The target was a YgiT-type zinc finger domain protein from Cyanobacteriota.

Target sequence: MLPFDECPVCAGQIVEQEVTEIISSGKKKAALKLSAYVCCRCSERFYSLKSIQHIEKIRAELEG

Starting minibinder sequence: SIILAIVRRFNRESFLLILKNPDEDIESMEKMLDDLYNEFVEELKKIPGMSEEEFEKTKSILEKLKKFAIREFKEMKKEMANN

Predicted complex (target, then binder):
């Protein structure tokens, strides 16, 4: 189920799709493929709780 | 943009609040998320040059993101109860 009827930024259509998120900590970088809710009009991305949890796990690993 | 950065930061911080407090009851988490929302609304008021239209639009976005976070927390609690 989509979190929004329409993009909260621009009212465009939201679709769920795989995106690549570049996660940085200092000089270290990682690319992570995640499911996101993406606006077809403005390209803004919204992440689920599970996706945010995954991003933060990877960020912590880059720091540590 | 500044507005998009604030929207993205609120989304991240609201979910981090959930992840740090998985044992909170729903009513308590709703209050915590509402408090975070209010902090971000106060931050919006400090942005120079923001029109009333931009302010109200951004506030509406944050309200929708708060509701999204509440929904995600409720789903997490439901999944925990099923395990």
């Amino acid at each position: 189920m989509l979190p929004f009827d329409e993009c909260p930024v621009c009212a465009g259509q939201i679709v769920e799709q795989e995106v690549t998120e570049i996660i940085s900590s200092g000089k270290k970088k990682a690319a992570l493929k995640l499911s996101a809710y993406v606006c077809c009009r403005c390209s803004e991305r919204f992440y689920s709780l599970k996706s945010i949890q995954h991003i933060e796990k990877i960020r912590a690993e880059l720091e540590g | 943009s500044i507005i998009l950065a604030i929207v993205r930061r609120f989304n991240r911080e609201s979910f981090l609040l959930i992840l740090k407090n998985p044992d909170e009851d729903i009513e308590s988490m709703e209050k915590m998320l509402d408090d975070l929302y209010n902090e971000f609304v106060e931050e919006l008021k400090k942005i120079p040059g923001m029109s009333e239209e931009e302010f109200e639009k951004t506030k509406s976005i944050l309200e929708k993101l708060k509701k999204f976070a509440i929904r995600e927390f409720k789903e997490m609690k439901k999944e925990m109860a099923n395990n």

Every structure and binding outcome here came from computational prediction, and none was measured.

The first mutant, Arg71Trp, lost to the starting baseline on predicted affinity. In the binder's third helix, Arg71 had lain against target Met1 and Pro3 and hydrogen-bonded to the backbone of target Leu2. Tryptophan kept only the Pro3 contact, while binder Phe68 picked up Leu2. A bulky, rigid ring may have fitted poorly beside the target's N-terminus.

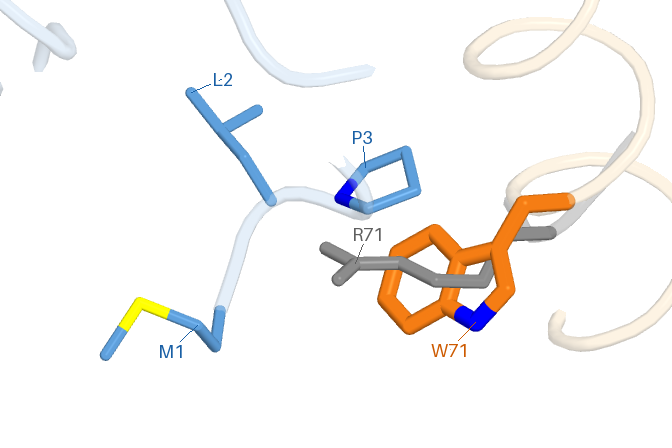
Arg71Trp beside target Met1, Leu2 and Pro3, with the old side chain gray, the new one orange and target residues blue. These views use one predicted model apiece and draw its polar contacts as dashes; some don't hold up in repeat predictions, and the text doesn't count them.

The Ile3Pro mutant was predicted to bind more avidly than the baseline, and replaced it. Neither side chain at this loop position near the binder's N-terminus made steady contact with the target, so the contacts did not explain the gain.

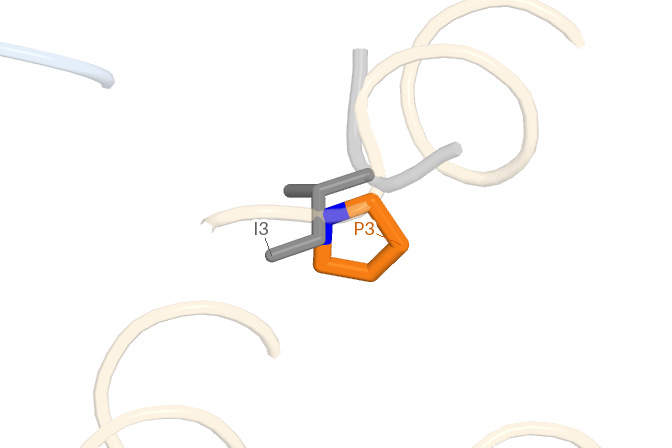
Ile3Pro, with no target residue near enough to draw.

For Arg8Gln with Phe68Met, the computed result was a large loss of binding relative to the baseline. Binder Arg8, in the first helix, had formed a salt bridge with target Glu44, and binder Phe68, in the third, had nestled among target Pro3, Phe4, Tyr37 and Tyr47. The mutant could not be placed reliably on the target. A charge and an aromatic ring went together, so neither could be blamed alone.

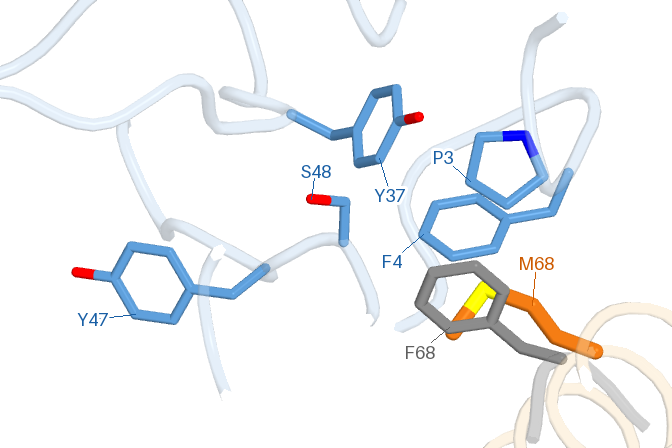
Phe68Met with target Pro3, Phe4, Tyr37, Tyr47 and Ser48.

Phe15His left the modelled interaction about as strong as the baseline's and was not kept. From the first helix, Phe15 had touched target Ser48, Leu49 and Ile52, and histidine retained Leu49 and Ile52. Binder Asn11 also gained a hydrogen bond to the backbone of target Tyr47, and binder Leu16 reached target Ile52. A smaller, more polar ring apparently covered enough of this patch.

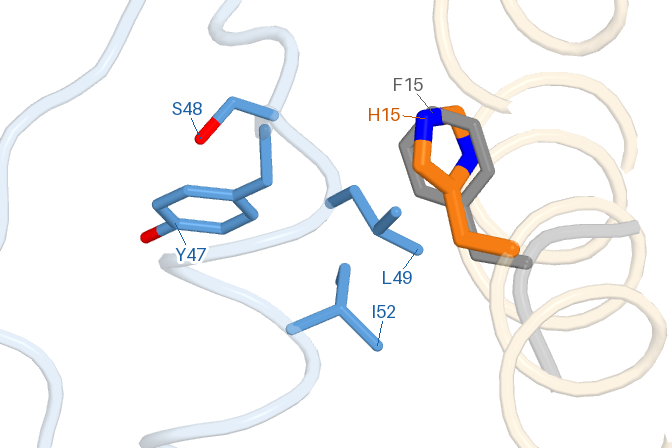
Phe15His with target Tyr47, Ser48, Leu49 and Ile52.

For Leu19Ser with Ile61Phe, the predicted binding verdict was strongly unfavorable. In the baseline, Leu19 in the first helix had rested on target Leu49 and Gln53, and Ile61 in the third on target Pro8 and Val9. No dependable bound arrangement emerged for the mutant. Serine removed nonpolar surface and phenylalanine may have crowded its site, but their effects could not be separated.

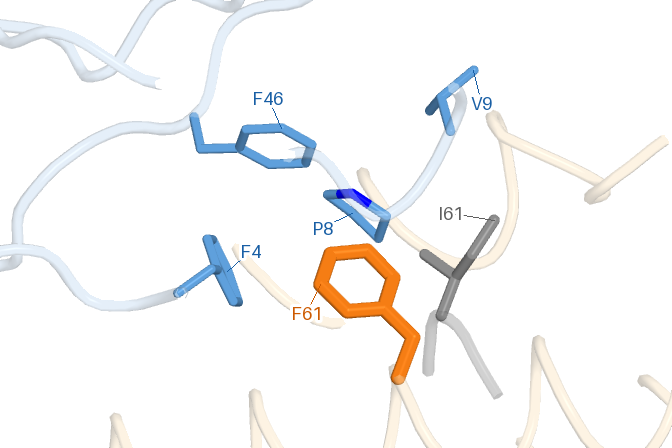
Ile61Phe with target Phe4, Pro8, Val9 and Phe46.

With Arg12His, predicted affinity was preserved, and the baseline stood. Arg12, in the first helix, had made a salt bridge with target Glu56 while sitting near the like charge of target Arg59. Histidine only grazed Glu56. Giving up an attraction and a repulsion together may have evened out.

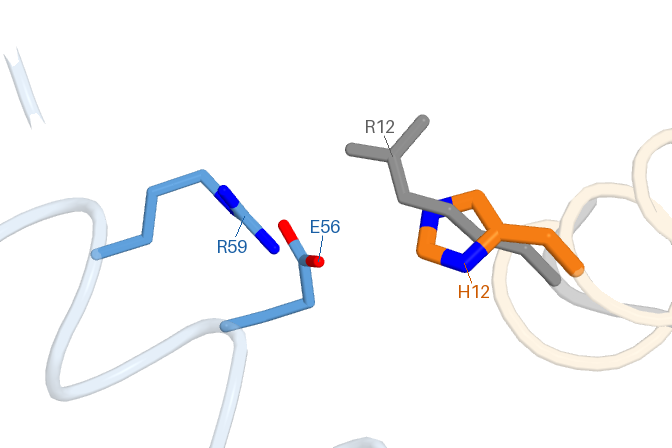
Arg12His with target Glu56 and Arg59.

The mutant combining Phe15Ile and Arg71Asn lost heavily to the baseline on predicted affinity. Isoleucine kept target Leu49 and Ile52 but not Ser48, and asparagine gave up the hydrogen bond to the backbone of target Leu2. New contacts from binder Asn11 to target Tyr47 and from binder Leu16 to target Ile52 did not compensate. Losing the flat ring at position 15 may have mattered, although neither change was tested alone.

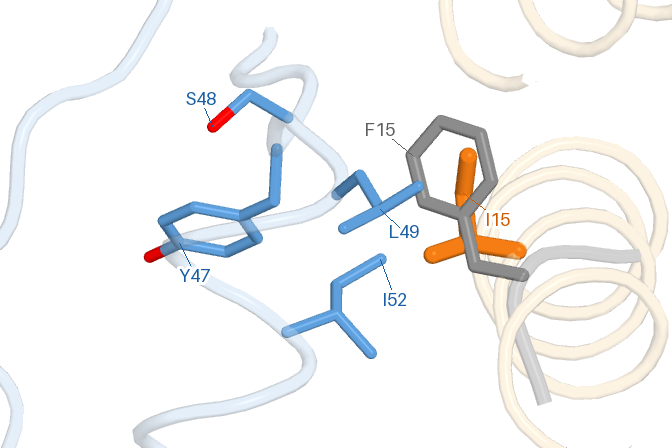
Phe15Ile with target Tyr47, Ser48, Leu49 and Ile52.

The Glu72Val mutant was expected to bind far less avidly than the baseline. Glu72, in the third helix, had leaned on target Leu49 and hydrogen-bonded to its backbone. With valine, the binder's position on the target became uncertain. Valine's side chain cannot hydrogen-bond and its beta-branched shape suits helices poorly, and either could have contributed.

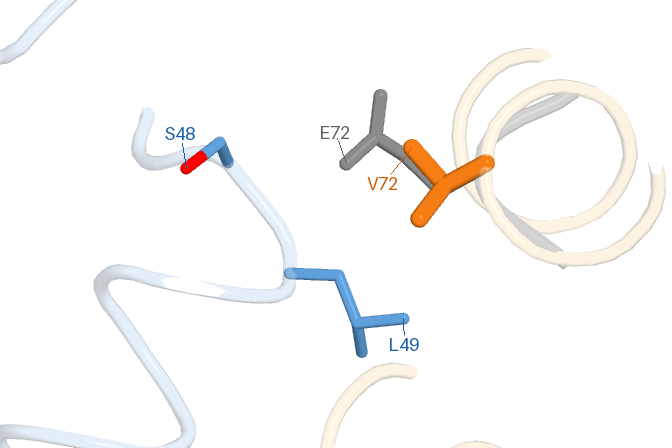
Glu72Val laid onto the earlier design's pose, with target Ser48 and Leu49.

Computed binding for Lys64Ala came out level with the baseline, which was retained. Lys64, in the third helix, had touched target Pro8, whereas alanine touched target Phe4. The long, charged side chain seemed dispensable beside these nonpolar residues.

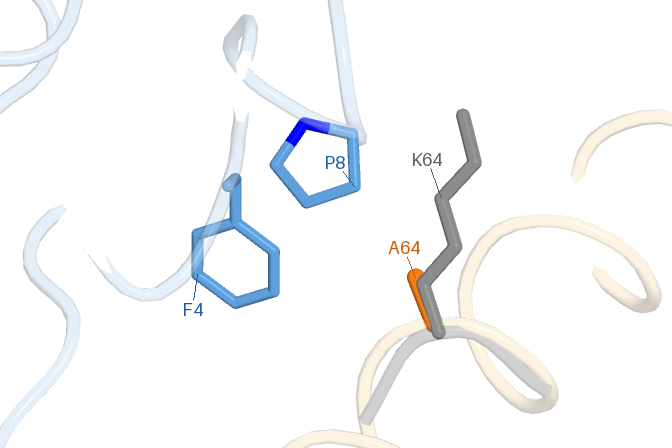
Lys64Ala with target Phe4 and Pro8.

Asn11His greatly strengthened the predicted interaction, and this mutant became the baseline. Asn11, in the first helix, had only brushed target Tyr47. Histidine lay against target Phe46 and Tyr47 and hydrogen-bonded to the Tyr47 backbone. Its ring probably suited the site by offering both a flat face for aromatic neighbors and a nitrogen for the backbone.

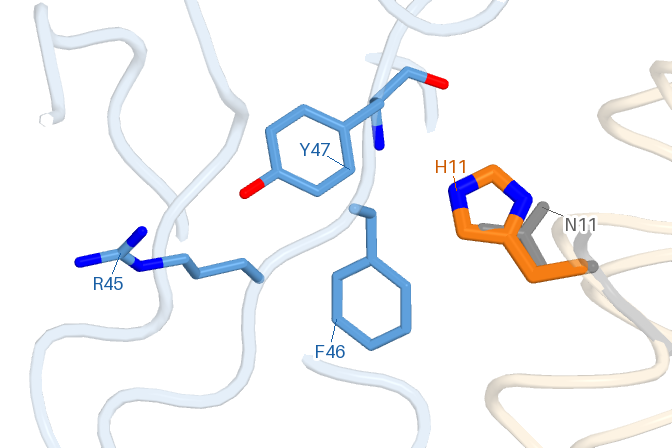
Asn11His with target Arg45, Phe46 and Tyr47.

For Glu56Leu, in the binder's third helix, the predicted binding verdict was neutral, and the change was not adopted. Neither glutamate nor leucine engaged the target steadily, so the added nonpolar surface presumably had nothing there to meet.

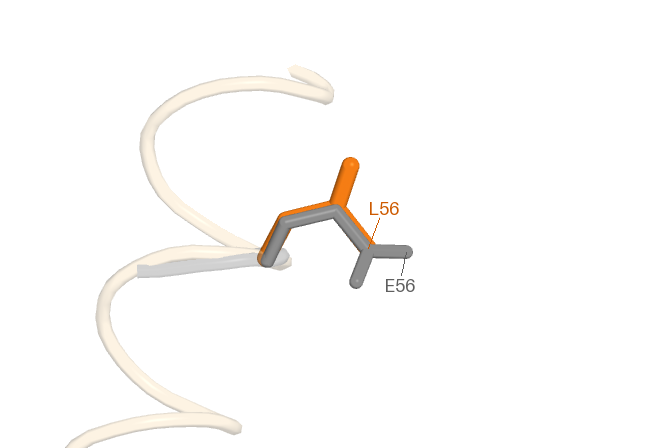
Binder change Glu56Leu, with no target residue near enough to draw.

With Arg71Lys, modelled affinity held at the baseline's level, and arginine stayed. In this baseline, Arg71 hydrogen-bonded to the backbone of target Met1 and Leu2 and touched target Pro3. Lysine kept the positive charge but merely skimmed Leu2, suggesting that those bonds contributed little.

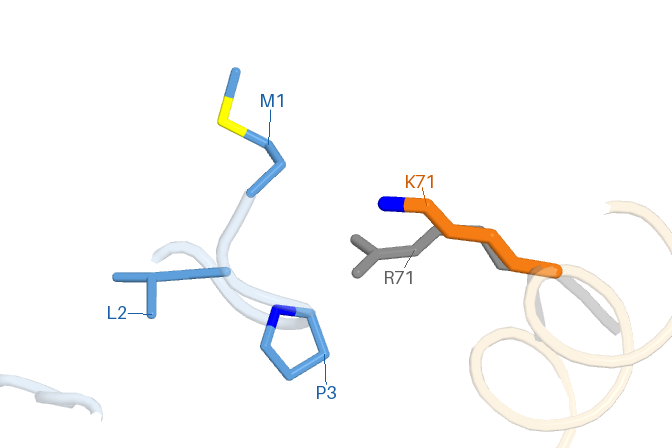
Arg71Lys with target Met1, Leu2 and Pro3.

The Arg71Glu mutant tied with the baseline on predicted affinity and was set aside. Glutamate reversed the charge and had no lasting contact with the target. Neither a positive charge nor a hold on the target's N-terminus seemed necessary here, which pointed to bulk as the earlier trouble with tryptophan, though that was tested on a different baseline.

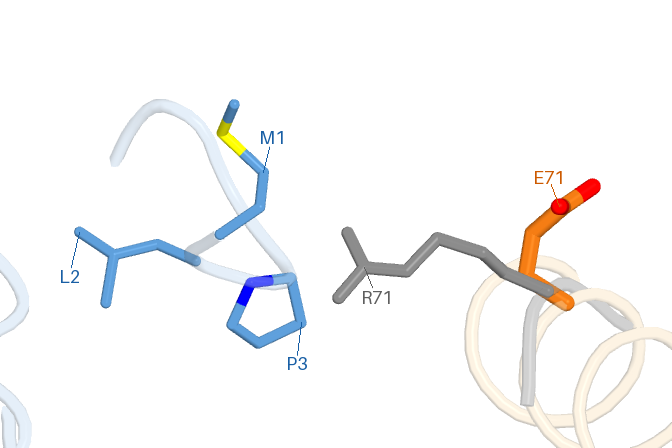
Arg71Glu with target Met1, Leu2 and Pro3.

The Phe68Leu mutant was predicted to bind much less avidly than the baseline. Leucine still met target Pro3 and Phe4 but no longer reached Tyr37 or Tyr47. Hydrogen bonds from binder Lys57 and Glu72 to the target backbone also disappeared, as did the contact between binder Met76 and target Leu49, although binder Leu16 gained target Ile52. The aromatic ring probably filled this site in a way that helped seat the whole third helix.

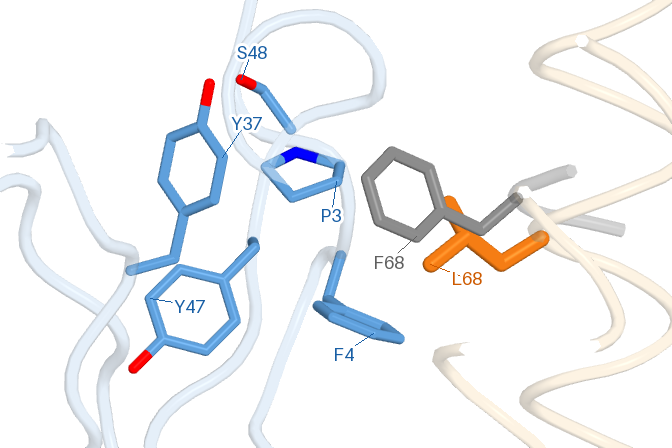
Phe68Leu with target Pro3, Phe4, Tyr37, Tyr47 and Ser48.

For Leu19Gln, the result was a loss of computed binding relative to the baseline. Glutamine kept the contact with target Gln53 but let go of target Leu49, and a new contact between binder Arg8 and target Glu44 did not make up for it. A polar amide was probably a poorer partner than leucine for the hydrophobic Leu49.

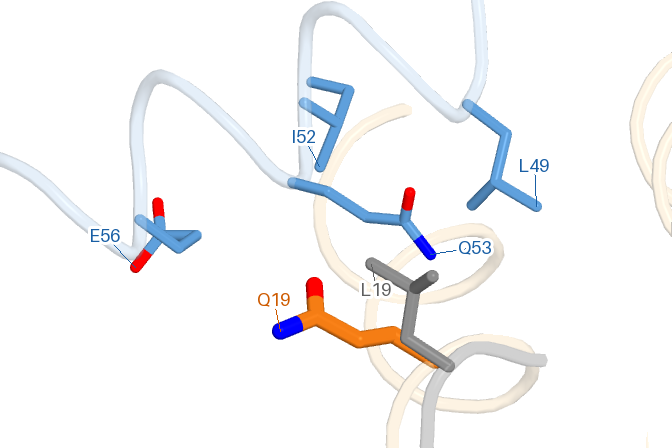
Leu19Gln with target Leu49, Ile52, Gln53 and Glu56.

Glu72Ile sharply weakened the predicted interaction compared with the baseline. Isoleucine still touched target Leu49 but could not hydrogen-bond to its backbone, and binder Phe68 lost target Tyr37 and Tyr47. As with valine, a nonpolar, beta-branched residue seemed ill suited here, perhaps because it left the target backbone without a partner and unsettled the neighboring ring.

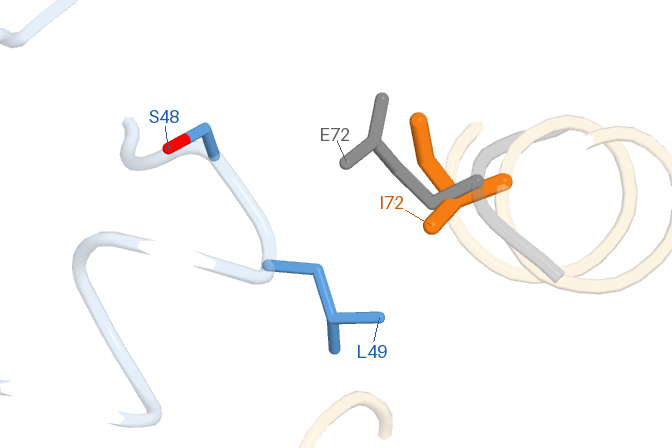
Glu72Ile with target Ser48 and Leu49.

With Ile61Gly, predicted affinity fell below the baseline's. Isoleucine had covered target Pro8 and Val9, whereas glycine scarcely reached Pro8. Binder Lys57 traded its hydrogen bond to the Pro8 backbone for contact with target Cys10, and binder Leu4 and Arg8 settled against target Glu44. Lost hydrophobic cover and glycine's tendency to loosen helices were both plausible causes.

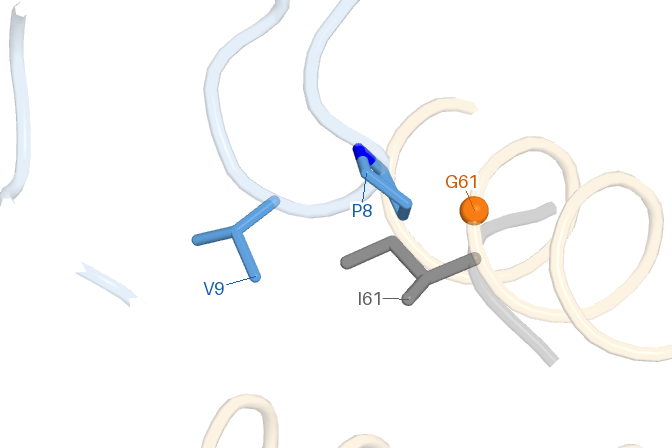
Ile61Gly with target Pro8 and Val9.

The mutant pairing Leu16Val with Phe68Tyr won on predicted affinity and became the baseline. Valine, in the first helix, touched target Glu56 as leucine had. Tyrosine kept target Pro3 and Phe4 and exchanged the ring's contacts with target Tyr37 and Tyr47 for a hydrogen bond to the Tyr47 backbone. Binder Glu72 meanwhile lost both its hydrogen bond and its side-by-side contact with target Leu49. The new hydroxyl may have supplied another anchor on that stretch of backbone, but the gain belonged to the pair of changes.

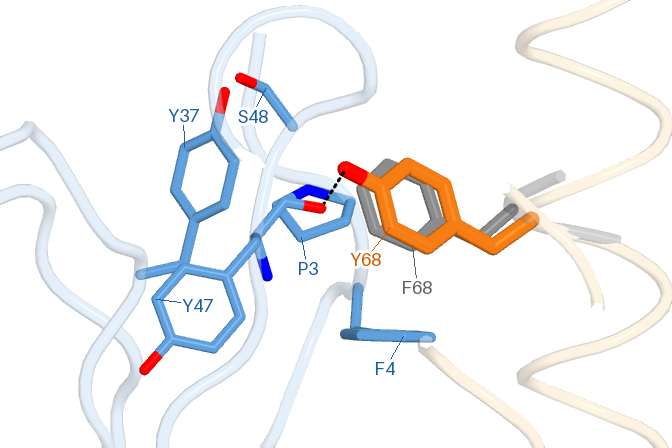
Phe68Tyr with target Pro3, Phe4, Tyr37, Tyr47 and Ser48.

The Lys57Arg mutant was expected to bind about as well as the baseline and was not carried forward. Lys57, in the third helix, had hydrogen-bonded to the backbone of target Pro8, and arginine bonded to that of target Val9 instead. Either long, positive side chain seemed able to serve this loop.

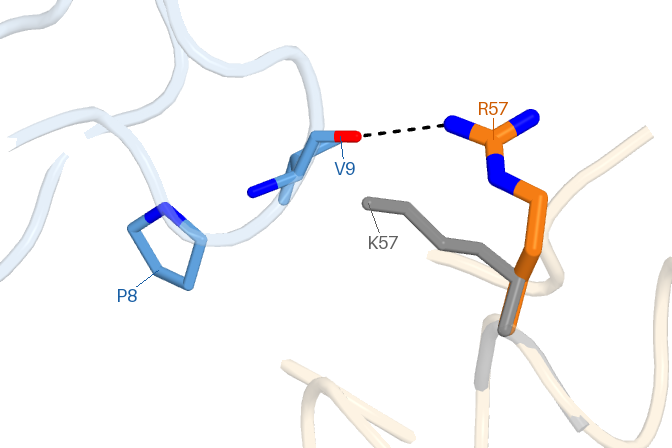
Lys57Arg with target Pro8 and Val9.

The best design overall carried Ile3Pro, Asn11His, Leu16Val and Phe68Tyr. It was predicted to bind far better than the starting design, and its interface was modelled with confidence.

Final sequence: SIPLAIVRRFHRESFVLILKNPDEDIESMEKMLDDLYNEFVEELKKIPGMSEEEFEKTKSILEKLKKYAIREFKEMKKEMANN

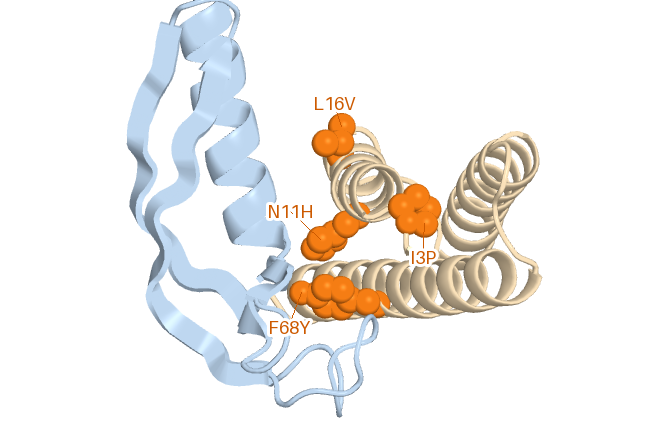
The whole final complex, with the target pale blue, the binder pale orange and the side chains that differ from the start as orange spheres.

Taken together, the predictions favored a binder whose first and third helices covered the target's nonpolar residues while hydrogen-bonding to its backbone around Tyr47. Histidine at binder position 11 did both and gave the clearest gain. Position 68 called for an aromatic ring against target Pro3 and Phe4, with tyrosine doing best when accompanied by Val16. Hydrophobic side chains were preferred at position 19, where leucine met target Leu49, and at position 61, where isoleucine met target Pro8 and Val9. Position 15 accepted either phenylalanine or histidine over target Leu49 and Ile52. Proline at binder position 3 helped without steady target contact, and the salt bridge from binder Arg8 to target Glu44 persisted, though its worth was never isolated.

The predictions disfavored leucine at binder position 68, valine or isoleucine in place of Glu72, a polar residue at 19, glycine at 61 and tryptophan at 71. They were largely indifferent to the changes tried at binder positions 12, 56, 57 and 64, and to lysine or glutamate at 71.